Antibody Fv variants against the cation transport regulator ChaB

Target, ChaB: MPYKTNKDLPENVKNHLPKHAQDIFREAFNHAHEEYSDPSKRRDPDEELDTVCFKVAWAAVHNKYEKGEDKDWHRF

Starting Fv, with heavy (HC) and light (LC) chains each numbered sequentially: VH: QVQLQESGPGLVKPSQTLSLTCSFSGFSLSTFGEGVGWIRQPSGKGLEWLAHISYNDNKRYNPSLKSRLTISKDTSKNQVSLKITSVTAADTAVYFCAHLFDGFRSLDYWGQGTLVTVSS VL: DIQMTQSTSSLSASVGDRVTITCRASQSIKSFLNWYQQKPGKAVKLLIYYASGLQSGVPSRFSGSGSGTDYTLTISSLQQEDFATYFCQQGDLTPLTFGQGTKLEIK

All structures and effects on binding were computed, and none was measured.

1. LC F32V with LC Y49H gave a poorer predicted binder than the starting design, which remained the baseline. LC Phe32 in CDR-L1 had rested against target Trp58, which the shorter valine hardly reached. At LC framework position 49, histidine kept the tyrosine's contact with target Thr51. The lost aromatic packing was therefore the likelier cause, although the changes were not tested separately.

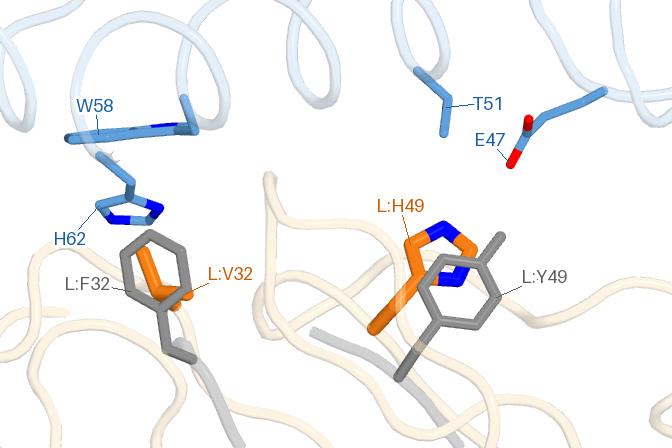
LC Y49H and LC F32V near target Glu47, Thr51, Trp58 and His62, with old side chains in gray, new ones in orange and target residues in blue. In every panel, a dashed line is a polar contact in that particular model; the text follows the consensus of the predictions, so the two can differ.

2. HC R60N with HC F101Y was favored by the calculation, and both changes entered the baseline. HC Arg60 in CDR-H2 had formed a salt bridge with target Glu66, hydrogen-bonded to the target His62 backbone and lain against target Phe76; asparagine only grazed Glu66. In CDR-H3, HC Tyr101 still met target Lys55 and Ala59 but no longer Val56, while HC Asp102 gained contact with target Ala59. These contacts did not readily explain the improvement.

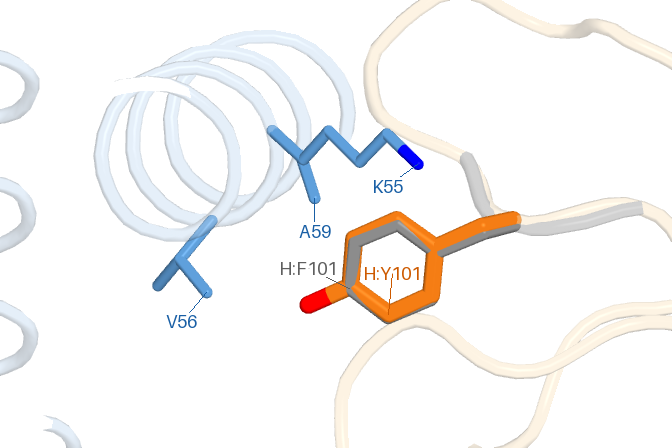
HC F101Y with target Lys55, Val56 and Ala59.

3. HC F32I with HC F104E was disfavored relative to the baseline and was dropped. HC Phe32 in CDR-H1 had covered target Val56, Ala59 and Ala60, and HC Phe104 in CDR-H3 had covered target Phe54, Lys55 and Trp58. The Fv shifted, bringing the isoleucine against target Pro10 and the glutamate into a hydrogen bond with target His62. HC Tyr55 lost its hydrogen bond to target Asn63, and HC Tyr101 and Asp102 left target Ala59. The rings had probably helped to seat the Fv on this largely nonpolar helical surface.

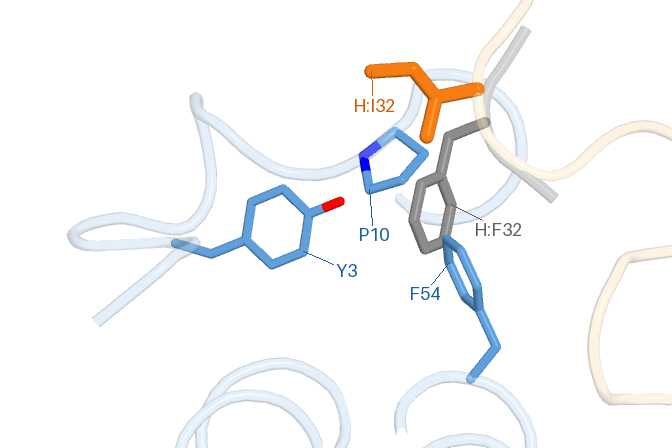
HC F32I with target Tyr3, Pro10 and Phe54, the old binder being superimposed on the new pose.

4. HC F104I with LC F32V produced a much poorer predicted binder, and the baseline stood. Both phenylalanines had contacted target Trp58, with HC Phe104 also reaching target Phe54 and Lys55. The variant could not be placed reliably on the target, so its contacts were unknown. Isoleucine and valine are hydrophobic but smaller and branched, which suggested that this patch needed the broad face of a ring from at least one of these positions.

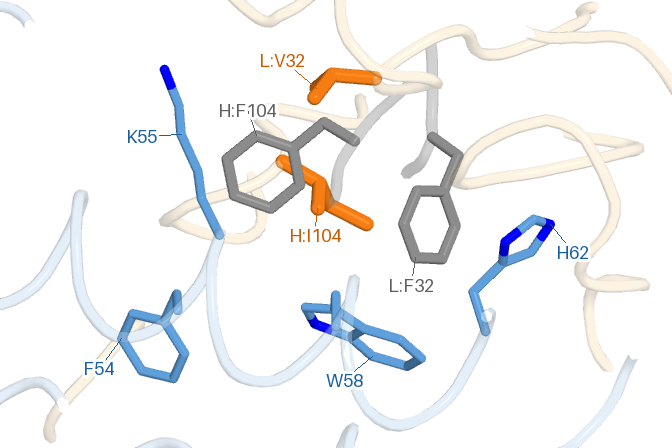
HC F104I and LC F32V with target Phe54, Lys55, Trp58 and His62.

5. HC R105T with LC L93Q was strongly disfavored and was not retained. In the baseline, HC Arg105 in CDR-H3 lay against target His62, and LC Leu93 in CDR-L3 against target Lys67. No dependable model of the new complex emerged. Threonine lacks the reach of arginine, and glutamine offers less nonpolar surface to a lysine's hydrocarbon stem than leucine does, so either change could have contributed.

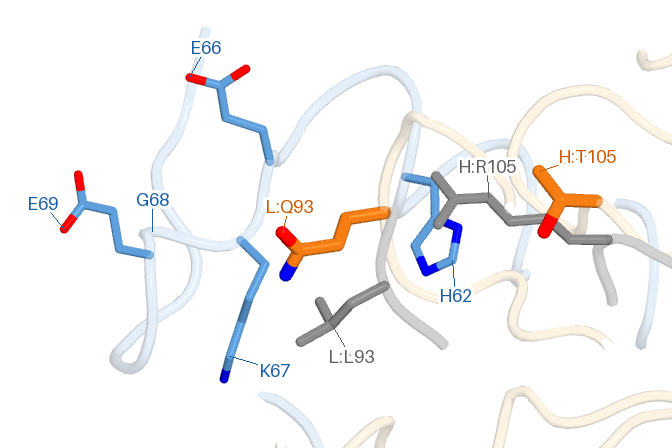
LC L93Q and HC R105T with target His62, Glu66, Lys67, Gly68 and Glu69.

6. LC G53S with LC L93E yielded a better predicted binder, which became the baseline. Where LC Leu93 had simply leaned on target Lys67, glutamate formed salt bridges with target Lys67 and Lys71. In CDR-L2, LC Ser53 brushed target Thr51, whereas glycine had made no consistent contact. Elsewhere, HC Asn58 gained a hydrogen bond to the target Asn63 backbone, and LC Tyr49 traded its packing on target Thr51 for a hydrogen bond to target Glu47. HC Phe32 left target Val56, and HC Asp102 left target Ala59. Charge pairing with the lysines may have helped, but its effect could not be separated from that of the serine.

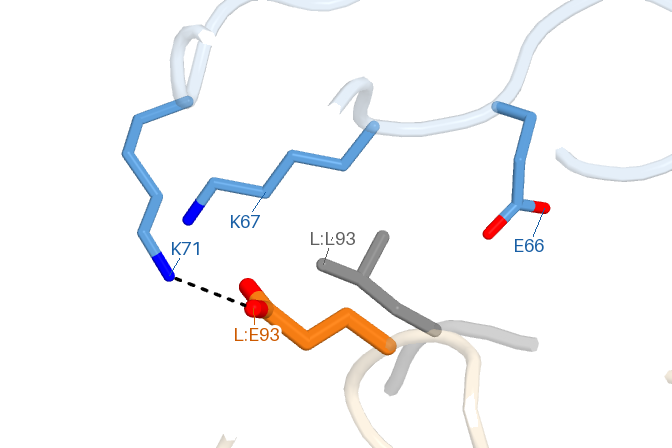
LC L93E with target Glu66, Lys67 and Lys71.

7. HC N56D with HC N58T made a far poorer predicted binder and was set aside. Both CDR-H2 asparagines had hydrogen-bonded to target Asn63, with HC Asn58 engaging its backbone and also touching target Phe76. The calculation found no convincing binding orientation for the variant. An aspartate side chain cannot donate a hydrogen bond as an amide can, and threonine has a shorter reach, so the changes plausibly disrupted this polar network.

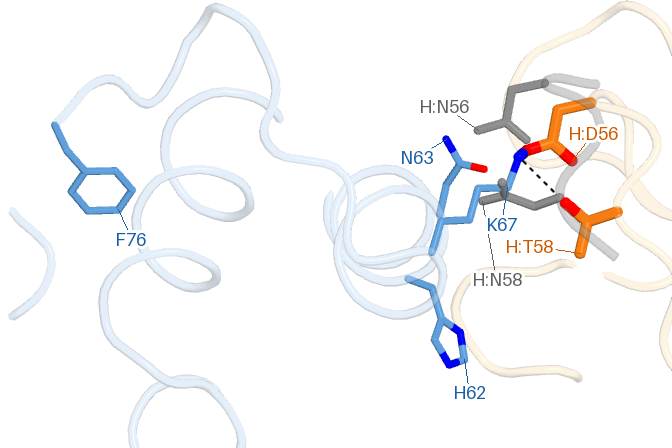
HC N58T and HC N56D with target His62, Asn63, Lys67 and Phe76.

8. HC F32I with HC N60H was heavily disfavored, leaving the baseline unchanged. HC Phe32 had sat over target Ala59 and Ala60, whereas HC Asn60 made only glancing contact with target Glu66. The variant's position on the target was uncertain. As in variant 3, removing the ring from the small helical residues was a reasonable explanation, though a poor fit of the bulkier histidine could not be excluded.

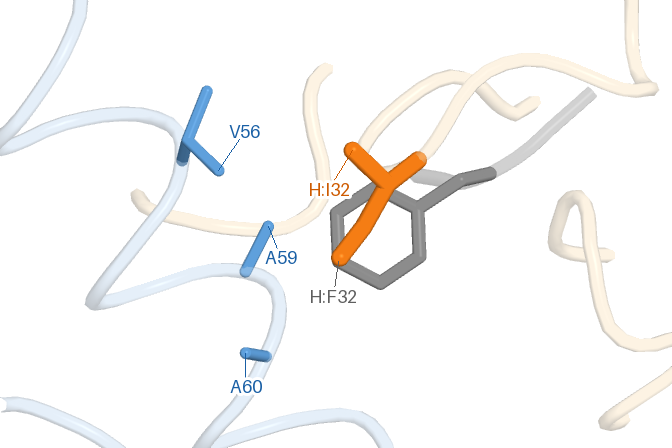
HC F32I with target Val56, Ala59 and Ala60.

9. LC K30E with LC E93L, which restored the original leucine, was favored and carried forward as the baseline. LC Lys30 in CDR-L1 had touched target His16 while holding a positive charge near target Lys67. Glutamate removed that like-charge pairing and hydrogen-bonded to target His16. LC Leu93 gave up the salt bridges to target Lys67 and Lys71 and packed against Lys67 and Gly68, while LC Gln27 lost a hydrogen bond to target Lys71. HC Phe32 regained target Val56, HC Phe104 regained target Trp58, and HC Asn58 added a hydrogen bond to the target His62 backbone. Relief of repulsion and fuller packing may together have outweighed the lost salt bridges.

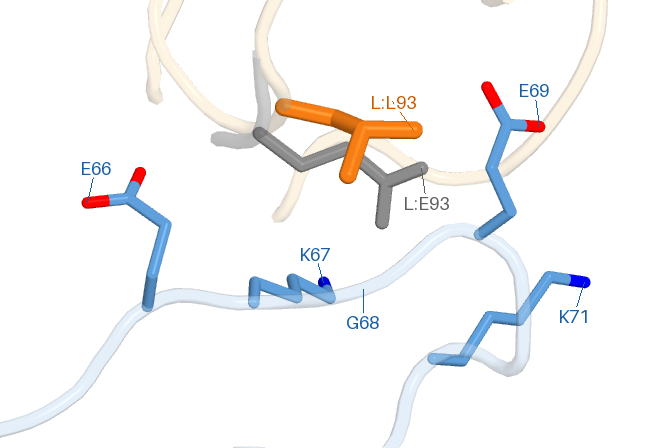
LC E93L with target Glu66, Lys67, Gly68, Glu69 and Lys71.

10. HC E34D with LC D92Y was a poorer predicted binder than the baseline and was not kept. At HC position 34 in CDR-H1, the shorter acid preserved the salt bridge to target Arg43. LC Asp92 in CDR-L3 had both packed and paired its charge with target Lys67, but tyrosine merely skimmed target His16. The HC contacts gained in variant 9 disappeared, although HC Tyr101 now met target Arg43 and HC Asp102 met target Ala59. Loss of the acidic partner for target Lys67 seemed the more probable cause.

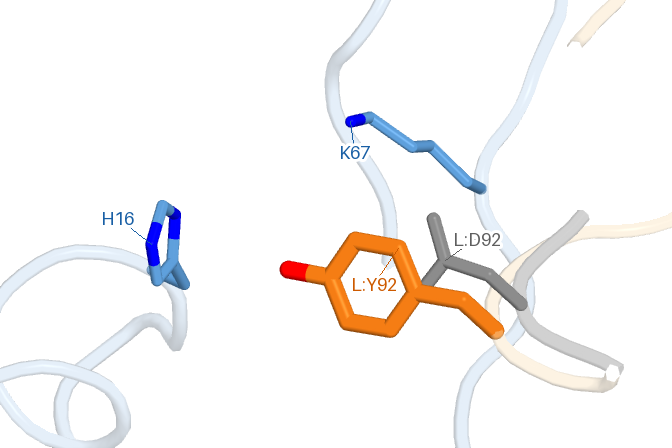
LC D92Y with target His16 and Lys67.

11. HC R105Q with LC L93E was strongly disfavored by the calculation, and the baseline held. HC Arg105 had lain against target His62 and formed a salt bridge with target Glu66, while LC Leu93 had contacted target Lys67 and Gly68. The new complex was too uncertain to interpret. Since LC Glu93 had been accommodated in variant 6, suspicion fell on the loss of the arginine. However, that variant had lysine at LC position 30, and the extra acid may have been less welcome alongside LC Glu30.

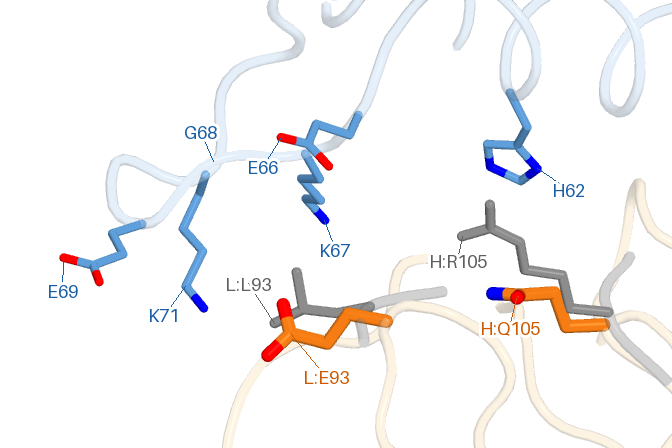
LC L93E and HC R105Q with target His62, Glu66, Lys67, Gly68, Glu69 and Lys71.

12. HC D102Y with HC F104K resulted in a much poorer predicted binder and was discarded. HC Asp102 had touched target His62 and hydrogen-bonded to it through its own backbone, and HC Phe104 had covered target Phe54, Lys55 and Trp58. No trustworthy placement was obtained. Tyrosine may have crowded CDR-H3, while lysine would have replaced a ring with a positive charge close to target Lys55.

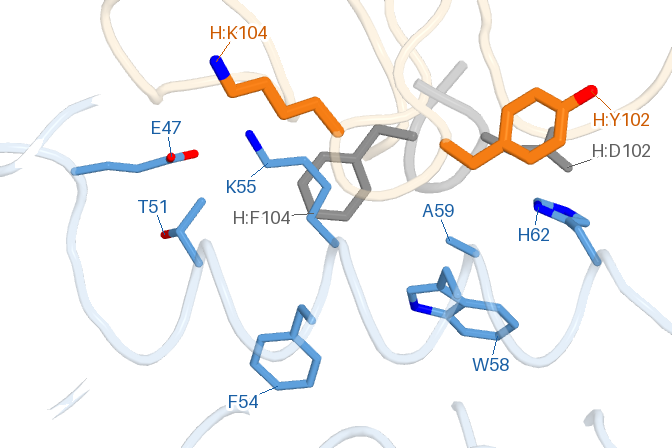
HC D102Y and HC F104K, superimposed on the earlier design's pose, with target residues including Phe54, Lys55, Trp58, Ala59 and His62.

13. HC R105K with LC L93Y was disfavored by a wide margin, and neither change was kept. The baseline contacts at stake were those of HC Arg105 with target His62 and Glu66, and of LC Leu93 with target Lys67 and Gly68. The variant had no well-defined binding mode. Lysine keeps the charge but lacks the flat guanidinium group that can lie against a histidine; alternatively, tyrosine may have been too large beside the target strand.

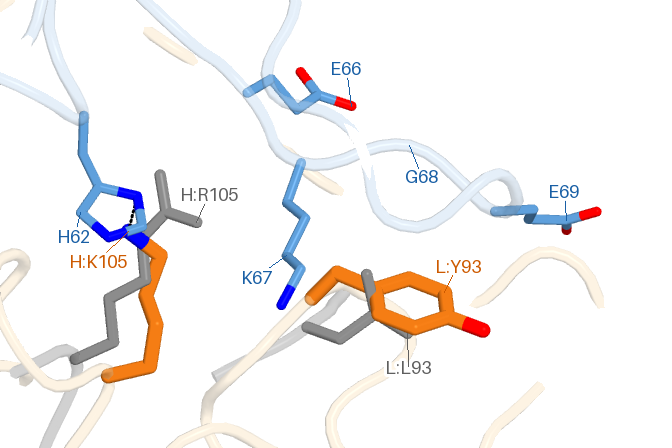
LC L93Y and HC R105K with target His62, Glu66, Lys67, Gly68 and Glu69.

14. HC N56T with HC G103Y gave a far poorer predicted binder, so the baseline was retained. HC Asn56 had hydrogen-bonded to target Asn63, and HC Gly103 in CDR-H3 had lightly touched target Lys55, Trp58, Ala59 and His62. New contacts could not be assigned with confidence. A glycine so close to the helix probably left little room for a ring, and threonine may also have broken the bond to target Asn63.

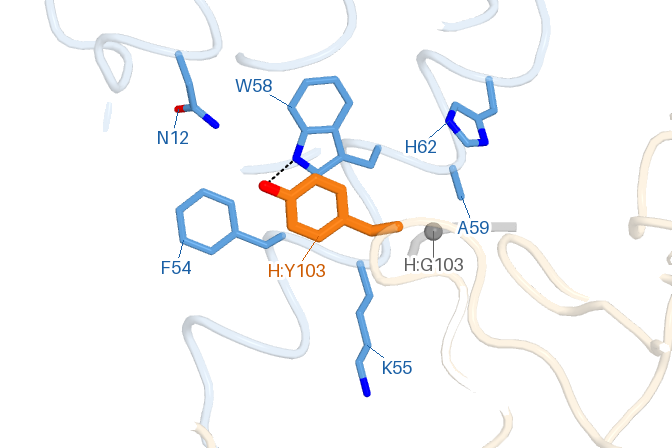
HC G103Y with target Asn12, Phe54, Lys55, Trp58, Ala59 and His62.

15. HC F104R with LC Y49N was strongly disfavored and was not adopted. HC Arg104 still contacted target Lys55 but lost the phenylalanine's packing against target Phe54 and Trp58. LC Tyr49 had hydrogen-bonded to target Glu47 and touched target Thr51, whereas asparagine made no lasting contact. LC Ser56 gained a hydrogen bond to target Asp44, but HC Tyr55 no longer packed against target Asn63, and HC Asn58 lost its bonds to the target His62 and Asn63 backbone. Replacing the two rings thus appeared to loosen the interface as far away as CDR-H2.

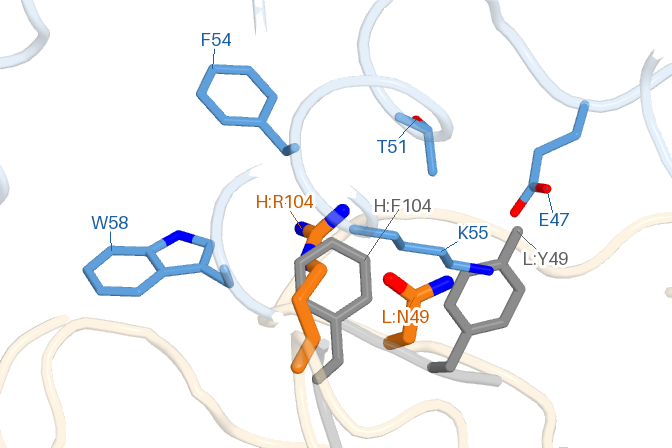
HC F104R and LC Y49N with target Glu47, Thr51, Phe54, Lys55 and Trp58.

Variant 9 was the best overall. It carried HC R60N, HC F101Y, LC K30E and LC G53S, and was a far better predicted binder than the starting design, with a confidently modelled interface.

Final Fv: VH: QVQLQESGPGLVKPSQTLSLTCSFSGFSLSTFGEGVGWIRQPSGKGLEWLAHISYNDNKNYNPSLKSRLTISKDTSKNQVSLKITSVTAADTAVYFCAHLYDGFRSLDYWGQGTLVTVSS VL: DIQMTQSTSSLSASVGDRVTITCRASQSIESFLNWYQQKPGKAVKLLIYYASSLQSGVPSRFSGSGSGTDYTLTISSLQQEDFATYFCQQGDLTPLTFGQGTKLEIK

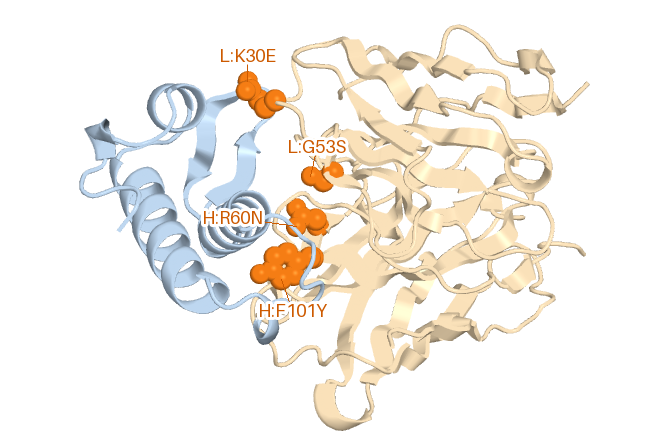
The final complex, with the target in pale blue, the Fv in pale orange and side chains that differ from the start as orange spheres.

The predictions favored aromatic cover for the target's helical face: HC Phe104 on Phe54, Lys55 and Trp58, LC Phe32 on Trp58, HC Phe32 on Val56, Ala59 and Ala60, HC Tyr101 on Lys55 and Ala59, and LC Tyr49 on Thr51. Around target His62 and Asn63, they favored hydrogen bonds from HC Tyr55, Asn56 and Asn58 and from the HC Asp102 backbone. The preferred charges were complementary, with HC Arg105 at target Glu66, an acid at HC position 34 facing target Arg43, and LC Asp92 at target Lys67, near which LC Glu30 engaged target His16. Both leucine and glutamate appeared at LC position 93 in favored variants.

The calculation disfavored variants that exchanged interface phenylalanines for branched or charged residues, replaced HC Arg105 even with lysine, altered HC Asn56 or Asn58, put bulk at HC positions 102 or 103, or removed the acid at LC position 92. Because every variant combined two changes, these preferences for single positions remained inferences.